Biochemist: The target is a plasmid stabilization system protein from Planctomycetota: MDYKLIWSPDALTDIEAIGDYISRDSAFYAESTVLKIYESPQSLVNFPKQGRVIPEIGNQNIRELFVFQYRIIYEIKCDEIHILTVIHGKRLLERDQI

The starting binder is an antibody Fv, numbered sequentially along each chain: VH: QVQLQESGPGLVKPSETLSLTCSVSGASKEYGDLIWIRQPAGKGLEWIGRFMVINLKYYNPSLRSRVTMSVDTSKNQFSLKLTSVTAADTAVYYCARIEYTIDDGELNFYWGQGTLVTVSS VL: DIQMTQSPATLSASVGDRVSITCRASQSIKENLAWYQQKPGKAPKLLIYKASDQQSGVPSRFSGSGSGSEFTLTISSLQPDDFAIYYCQQFSPSGDTFGQGTKVEIK

Structure prediction before any mutation:
């Protein structure tokens, strides 16, 4: 069973904003942090239910991975894994982000 | 054992486009920052641009309108195009790569040998 | 963008001297600064990153200090191999600006 990983435009914009933030604070760490966030969901291709179900959403197909202090929000749709957004772990997930 | 090698034409005519390629070998599969820097003869270092993973690009504002960077991962190549060149663009051009390894906290900078590009009629 | 002012432009010194080079940023860059050594006809070589972290393989006589907007590279006992041009560079989304360079030459 081969899942396909798809990054939404919003999630890519989130990664860019995270990269800019880290670059201002810790420039030498920024690239490796962004890379780790970007590559971490690749494991979902083999283990789509690896992430935790988000309890306030209540949908078994909308889950999250934690990488450092960030939450990667994704949806399982048929044979696809859609990365919906990436937010700081202290932020509340808003419904319009999914 | 990351190695970088710049290549391209040594001579470019005014108003034309300077095109350079950096071949990257020995790098791990994790990406590092890819950087273009130049140095006119007898002068200081000037940053051109930095390419991060997932297509994050930062450009020197004074060059931004003329500069394009791209990466071809299938060929392990990092490219620079600088349009509408003048004699002021004559310089040694370096590519560089910055890698940071979280597990051992080690940062590595790799520089190419540099390639001279002369802009002359 | 962030301006980097490096001083002095030229530093004359003897083997065994303690020398210091300063870079000042036009606004706070925290610790996002690197120091390089460049010899004639060669690419620059990283000495210090994150303002004070010594690169692997760099002699212990090279040290960096500072944070925010003022940074210093110190060579505790100058060796013949240390006569070169030194650059600082800051890193930010607005640009990765170099200082103008400091030439360290024989007195």
């Amino acid at each position: 069973m081969d899942y396909k990983l798809i990054w939404s435009p919003d999630a890519l914009t989130d990664i860019e904003a995270i990269g800019d933030y880290i670059s201002r604070d810790s420039a030498f760490y920024a690239e490796s942090t962004v890379l780790k966030i970007y590559e971490s969901p690749q494991s979902l291709v083999n283990f789509p239910k690896q992430g935790r179900v988000i309890p306030e959403i209540g949908n078994q197909n909308i889950r999250e991975l934690f990488v450092f202090q960030y939450r990667i929000i994704y949806e399982i749709k048929c044979d696809e894994i859609h990365i919906l957004t990436v937010i700081h772990g202290k932020r509340l997930l808003e419904r319009d982000q999914i | 054992q990351v190695q970088l090698q710049e290549s391209g034409p040594g001579l470019v005519k005014p108003s034309e486009t300077l095109s350079l390629t950096c071949s990257v070998s020995g790098a791990s599969k994790e990406y590092g920052d890819l950087i273009w820097i130049r140095q006119p003869a007898g002068k200081g270092l000037e940053w051109i641009g930095r390419f991060m993973v997932i297509n994050l690009k930062y450009y020197n504002p004074s060059l931004r309108s003329r500069v394009t960077m791209s990466v071809d991962t299938s060929k392990n190549q990092f490219s620079l195009k600088l349009t509408s060149v003048t004699a002021a663009d004559t310089a040694v051009y370096y590519c560089a790569r910055i890698e940071y390894t979280i597990d051992d906290g080690e940062l590595n900078f790799y520089w190419g040998q540099g390639t001279l590009v002369t802009v002359s009629s | 963008d962030i301006q980097m002012t490096q001083s002095p432009a030229t530093l004359s010194a003897s083997v065994g001297d303690r020398v210091s080079i300063t870079c000042r940023a036009s606004q706070s860059i925290k610790e996002n600064l690197a120091w390089y050594q460049q010899k004639p006809g060669k690419a620059p070589k990283l000495l210090i990153y994150k303002a004070s972290d010594q690169q692997s393989g760099v002699p212990s006589r090279f040290s960096g200090s500072g944070s925010g907007s003022e940074f210093t590279l110190t060579i505790s006992s100058l060796q013949p191999d240390d006569f070169a041009i030194y650059y600082c560079q800051q890193f930010s989304p607005s640009g990765d600006t170099f200082g103008q360079g400091t030439k360290v030459e024989i007195k």

Where is the site?

Structural biologist: It is a largely helical surface spanning target L12 to E39, mixing acidic residues with aliphatic and aromatic ones. All structures and outcomes here are computed predictions, not measurements.

Biochemist: What does VH G32Y/V53I with VL P93L do?

Structural biologist: The modelled interface deteriorates. Originally, VL P93 rests against target D20, S23 and R24, VH V53 meets target V34 and L35, and VH G32 grazes target E31. The candidate has no reliable placement, so its contacts are unknown.

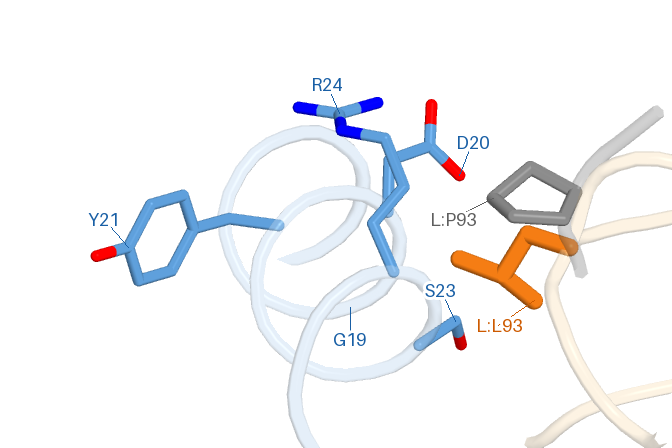
VL P93L overlaid on the earlier pose near target D20, S23 and R24, with the old side chain gray, the new orange and target residues blue. Throughout, dashed lines are the polar contacts of just the one model drawn; the description keeps to bonds found in a majority of the models.

Biochemist: And VH Y31W/R50Y with VL P93V?

Structural biologist: The predicted effect is strongly negative, leaving no trustworthy pose. Beforehand, VH Y31 touches target L35, while VH R50 has no steady partner. Losing proline may loosen CDR-L3, but that replacement is not isolated.

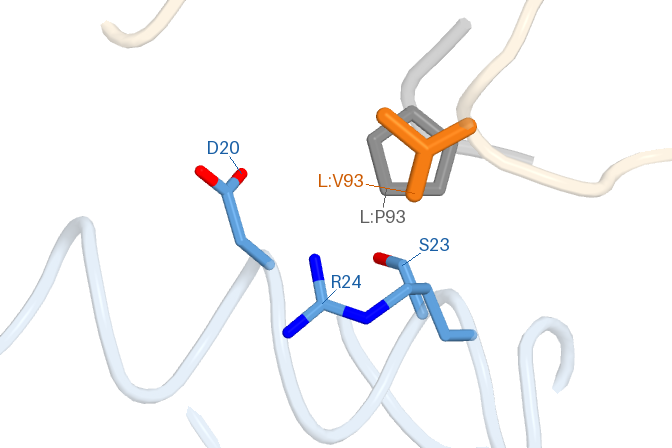
VL P93V overlaid on the earlier pose beside target D20, S23 and R24.

Biochemist: What about VH G32V/L107I with VL F91A?

Structural biologist: This is a much poorer predicted binder. VH L107 and VL F91 both start against target F28, so reshaping that ring's surroundings may be costly, though the new arrangement is uncertain.

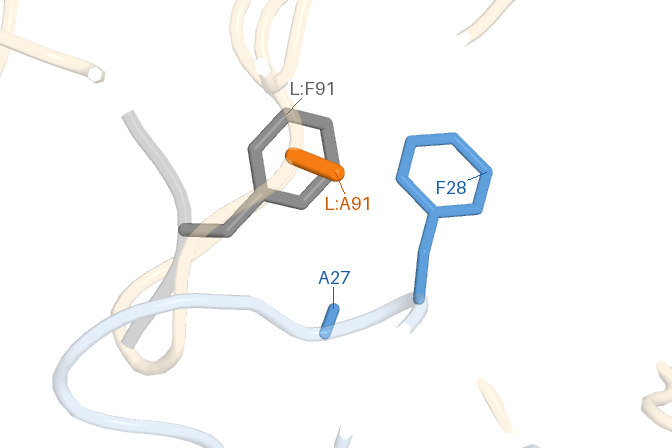
VL F91A beside target A27 and F28.

Biochemist: How does VH M52V with VL K30M/K50S fare?

Structural biologist: The predicted effect is negative, with no dependable pose. Methionine cannot keep VL K30's salt bridge to target D25. The other replacements shorten side chains that make contact: VH M52 with target A30 and E31, and VL K50 with target F28.

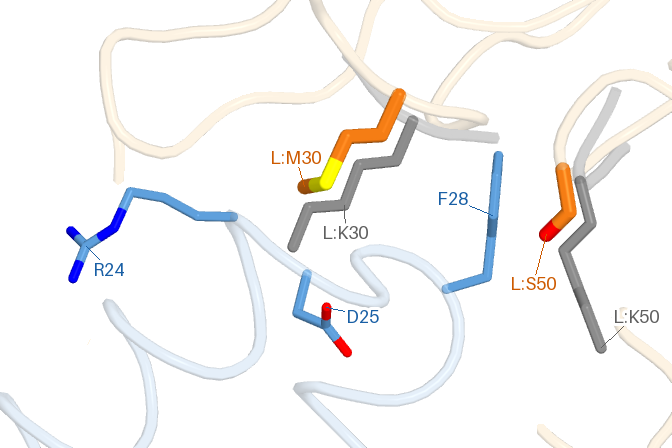
VL K30M/K50S overlaid on the earlier pose near target R24, D25 and F28.

Biochemist: And VH Y100H with VL F91Y/S92Y?

Structural biologist: The modelled interface deteriorates sharply, and its geometry is unresolved. VH Y100 and VL F91 originally lie against target Y29 and F28 respectively, and more polar rings may suit that patch less. VL S92 has no stable contact to lose.

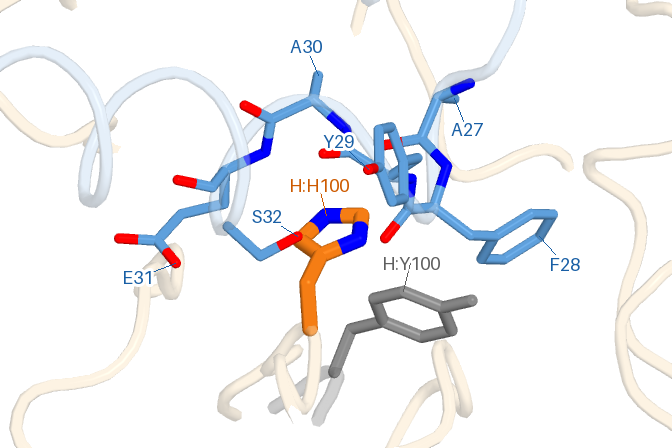
VH Y100H overlaid on the earlier pose near target F28, Y29 and S32.

Biochemist: What happens with VH D33E/Y100F?

Structural biologist: The modelled interface improves, making this the best design so far. VH F100 still meets target Y29 without the hydroxyl. The longer VH E33 remains near the like charge of target E31, but both it and VH V53 gain backbone hydrogen bonds with that residue. Either replacement could be responsible.

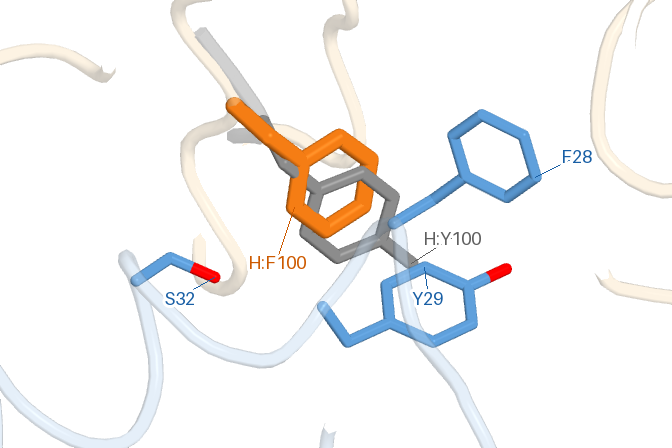
VH Y100F beside target F28, Y29 and S32.

Biochemist: From there, what about VH Y31L/D103Q with VL F91T?

Structural biologist: It is a far poorer predicted binder and cannot be placed reliably. Threonine may cover target A27 and F28 less well than VL F91 does. VH Y31's contact with target L35 is also at stake, whereas VH D103 has no regular partner.

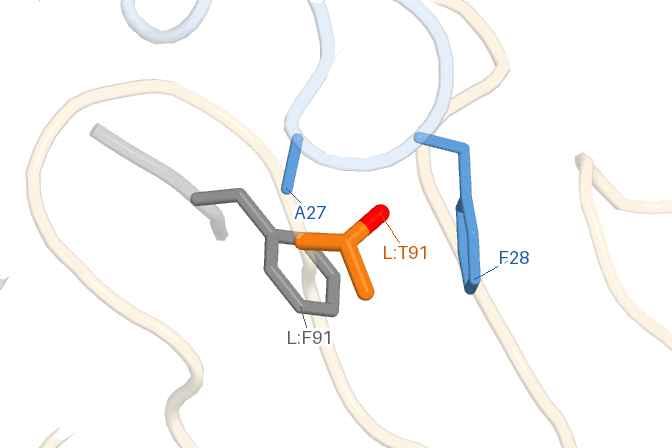
VL F91T beside target A27 and F28.

Biochemist: And VH V53I/I98M/E99R?

Structural biologist: The predicted effect is positive, and all three carry forward. The larger VH I53 keeps target V34 and L35 and reaches Y38, while VH M98 gains target F28. VH R99 forms a salt bridge with target E31, where glutamate had no steady contact. These gains plausibly outweigh the backbone hydrogen bonds to target E31 lost at VH 33 and 53.

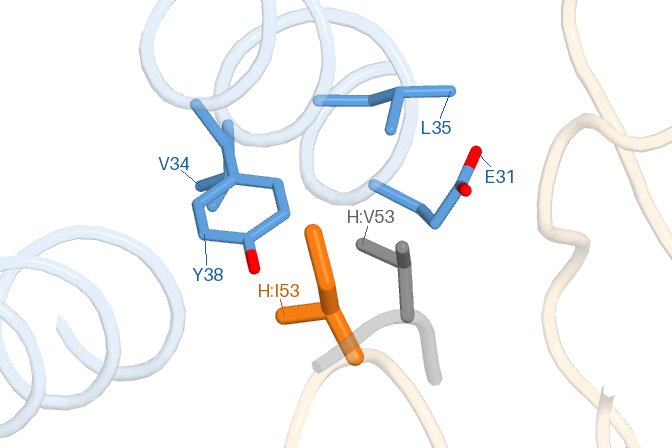
VH V53I among target E31, V34, L35 and Y38.

Biochemist: What does VL D53S/F91Y give?

Structural biologist: A strongly negative predicted effect, without a credible pose. VL D53 only brushes target Y29, while VL F91 sits against target F28. An added hydroxyl may fit badly there, although the replacements cannot be separated.

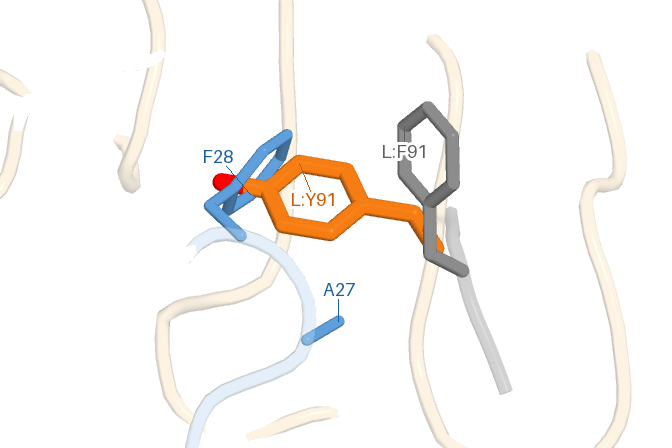
VL F91Y overlaid on the earlier pose beside target A27 and F28.

Biochemist: How about VH G32L/Y58A with VL F91E?

Structural biologist: The modelled interface deteriorates greatly. The new contacts are unknown, but alanine cannot supply VH Y58's hydrogen bond to target D20. Glutamate would also put charge beside target F28, and leucine bulk near target E31.

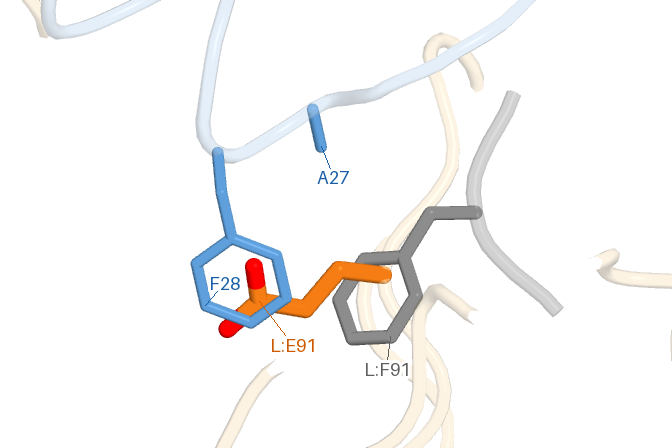
VL F91E beside target A27 and F28.

Biochemist: And VH I54V/L56E?

Structural biologist: That makes a much poorer predicted binder, with uncertain placement. VH I54 nestles against target L12, I15 and Y38, and VH L56 against target E16 and G19. Valine may underfill the hydrophobic patch, while glutamate may repel target E16.

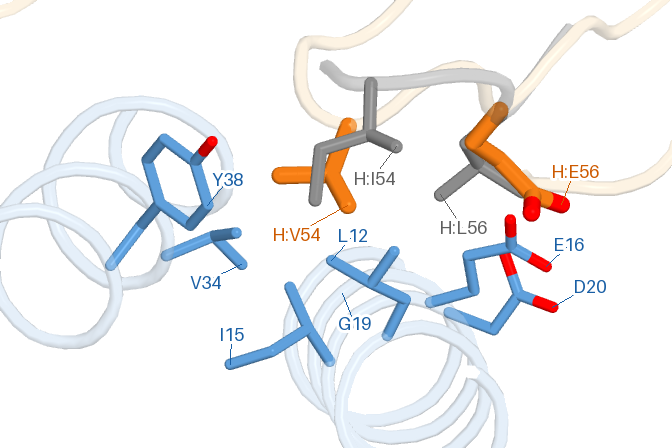
VH I54V/L56E near target L12, I15, E16, G19 and Y38.

Biochemist: What follows from VH M52F/F100W with VL P93E?

Structural biologist: The predicted effect is heavily negative, and no clear pose emerges. Larger rings may crowd target A30 and E31 at VH 52, and target Y29 and S32 at VH 100. Glutamate would also bring like charge toward target D20.

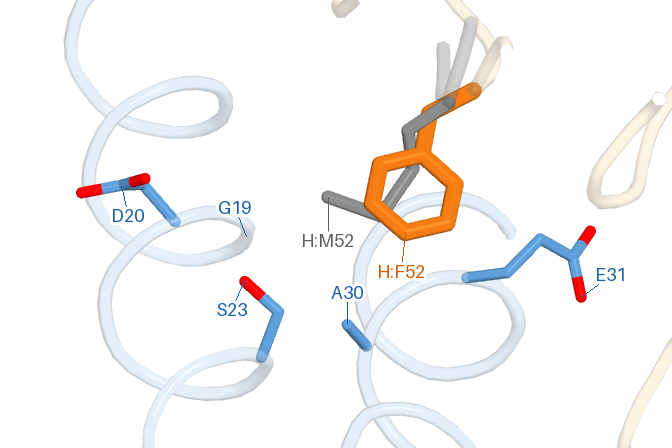
VH M52F near target G19, A30 and E31.

Biochemist: What about VH Y31M alone?

Structural biologist: It is a better predicted binder and becomes the best design so far. By now the tyrosine only skims target E31 and L35, and methionine makes no consistent contact, so the contacts do not explain the gain.

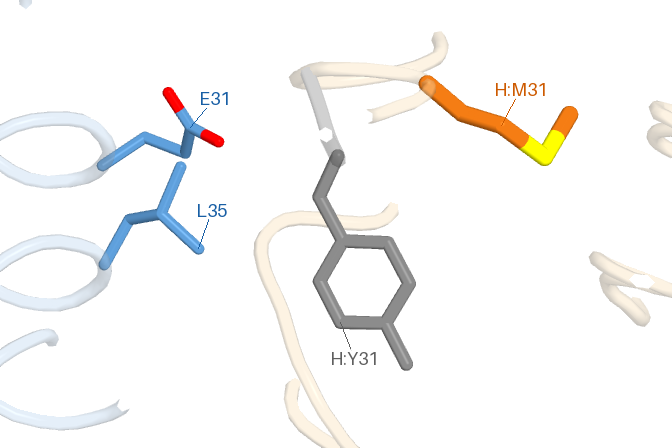
VH Y31M near target E31 and L35.

Biochemist: And VH G32L alone?

Structural biologist: The modelled interface deteriorates severely. Leucine, like glycine, hardly reaches target E31, but VH R99 loses its salt bridge there. VH E30 also leaves target L35, and VH N55 loses its backbone hydrogen bond with target E16. Glycine probably allows a loop shape that supports those contacts.

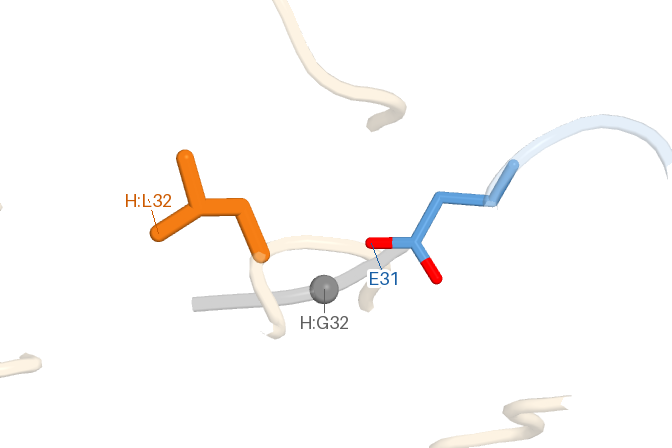
VH G32L beside target E31.

Biochemist: How does VH E33N/T101D with VL F91A compare?

Structural biologist: It is a poorer predicted binder. VH N33 still touches target E31, VH 101 stays unengaged, and VL A91 still meets target F28, presumably covering less of it. Elsewhere, VH R99 gains target L35 while VL P93 loses target D20.

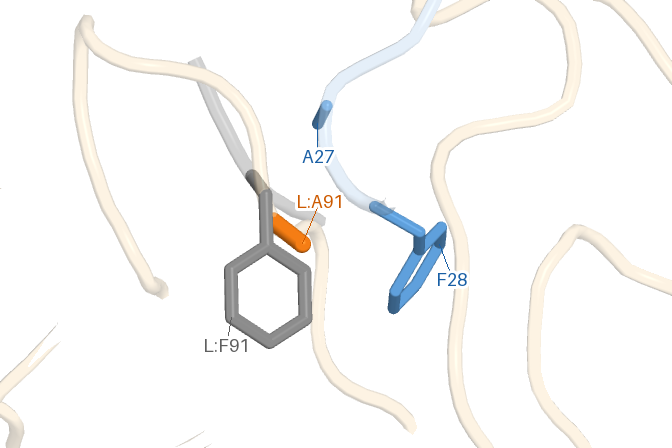
VL F91A beside target A27 and F28.

Biochemist: And VH F100L with VL N32L/L33V?

Structural biologist: The predicted effect is very negative, with the pose unsettled. Leucine's side chain cannot reproduce VL N32's hydrogen bonds to the backbone of target R24, D25 and A27. VH 100 also gives up the ring that meets target Y29, whereas VL L33 has only marginal contact with target F28.

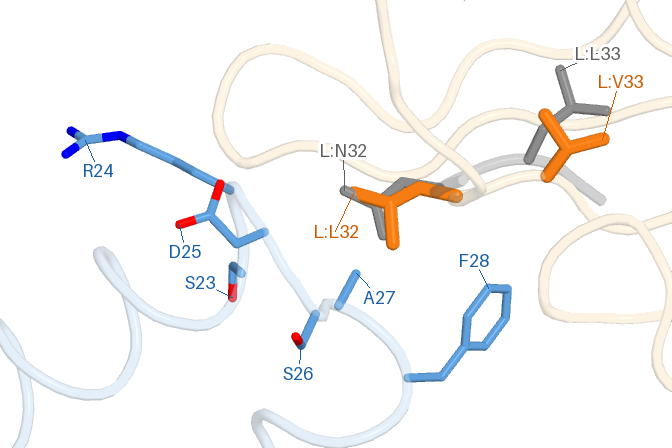
VL N32L/L33V near target R24, D25, A27 and F28.

Biochemist: What about VH E33N with VL D96S?

Structural biologist: The modelled interface deteriorates sharply. VH N33 keeps touching target E31, and VL 96 has no steady partner either way. The damage may be indirect: VH N55 and VL N32 lose hydrogen bonds with target E16 and D25 respectively, and VL P93 leaves target D20.

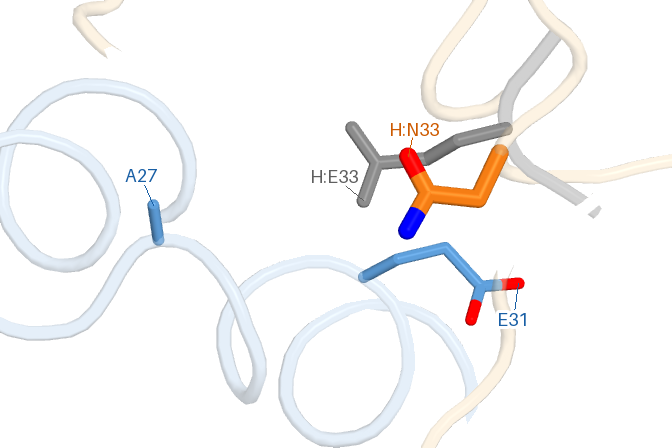
VH E33N near target A27 and E31.

Biochemist: Which design is best overall?

Structural biologist: The one carrying VH Y31M/D33E/V53I/I98M/E99R/Y100F with VL unchanged, a far better predicted binder than the start: VH: QVQLQESGPGLVKPSETLSLTCSVSGASKEMGELIWIRQPAGKGLEWIGRFMIINLKYYNPSLRSRVTMSVDTSKNQFSLKLTSVTAADTAVYYCARMRFTIDDGELNFYWGQGTLVTVSS VL: DIQMTQSPATLSASVGDRVSITCRASQSIKENLAWYQQKPGKAPKLLIYKASDQQSGVPSRFSGSGSGSEFTLTISSLQPDDFAIYYCQQFSPSGDTFGQGTKVEIK

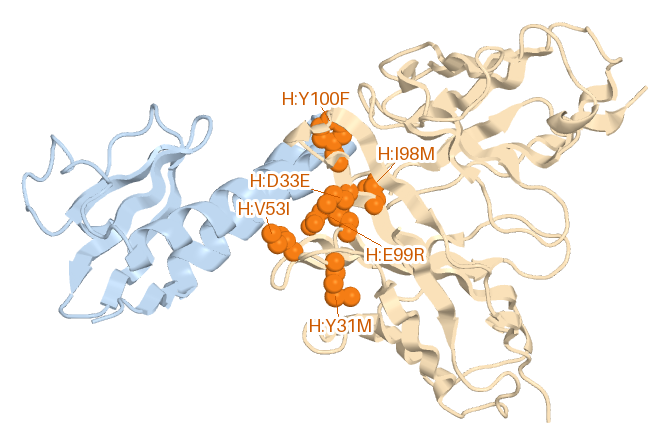
The final complex, with the target pale blue, the binder pale orange and side chains differing from the start as orange spheres.

Biochemist: So what does this target want from a binder?

Structural biologist: The predictions favor hydrophobic cover over two patches. Aliphatic VH I53 and I54 cover target L12, I15, V34, L35 and Y38, while VH M98, VH F100, VL Y49 and VL F91 meet target F28 and Y29. Around these, they favor positive partners for target acids, VH R99 for E31 and VL K30 for D25, plus hydrogen bonds from VH Y58 to target D20 and from VL N32 to the target backbone.

They also favor keeping glycine at VH 32, where leucine alone is very costly. Every candidate replacing VL F91, VL P93 or VH M52 fares worse, as do those adding acids beside target E16 or D20, though these warnings rest on combined replacements.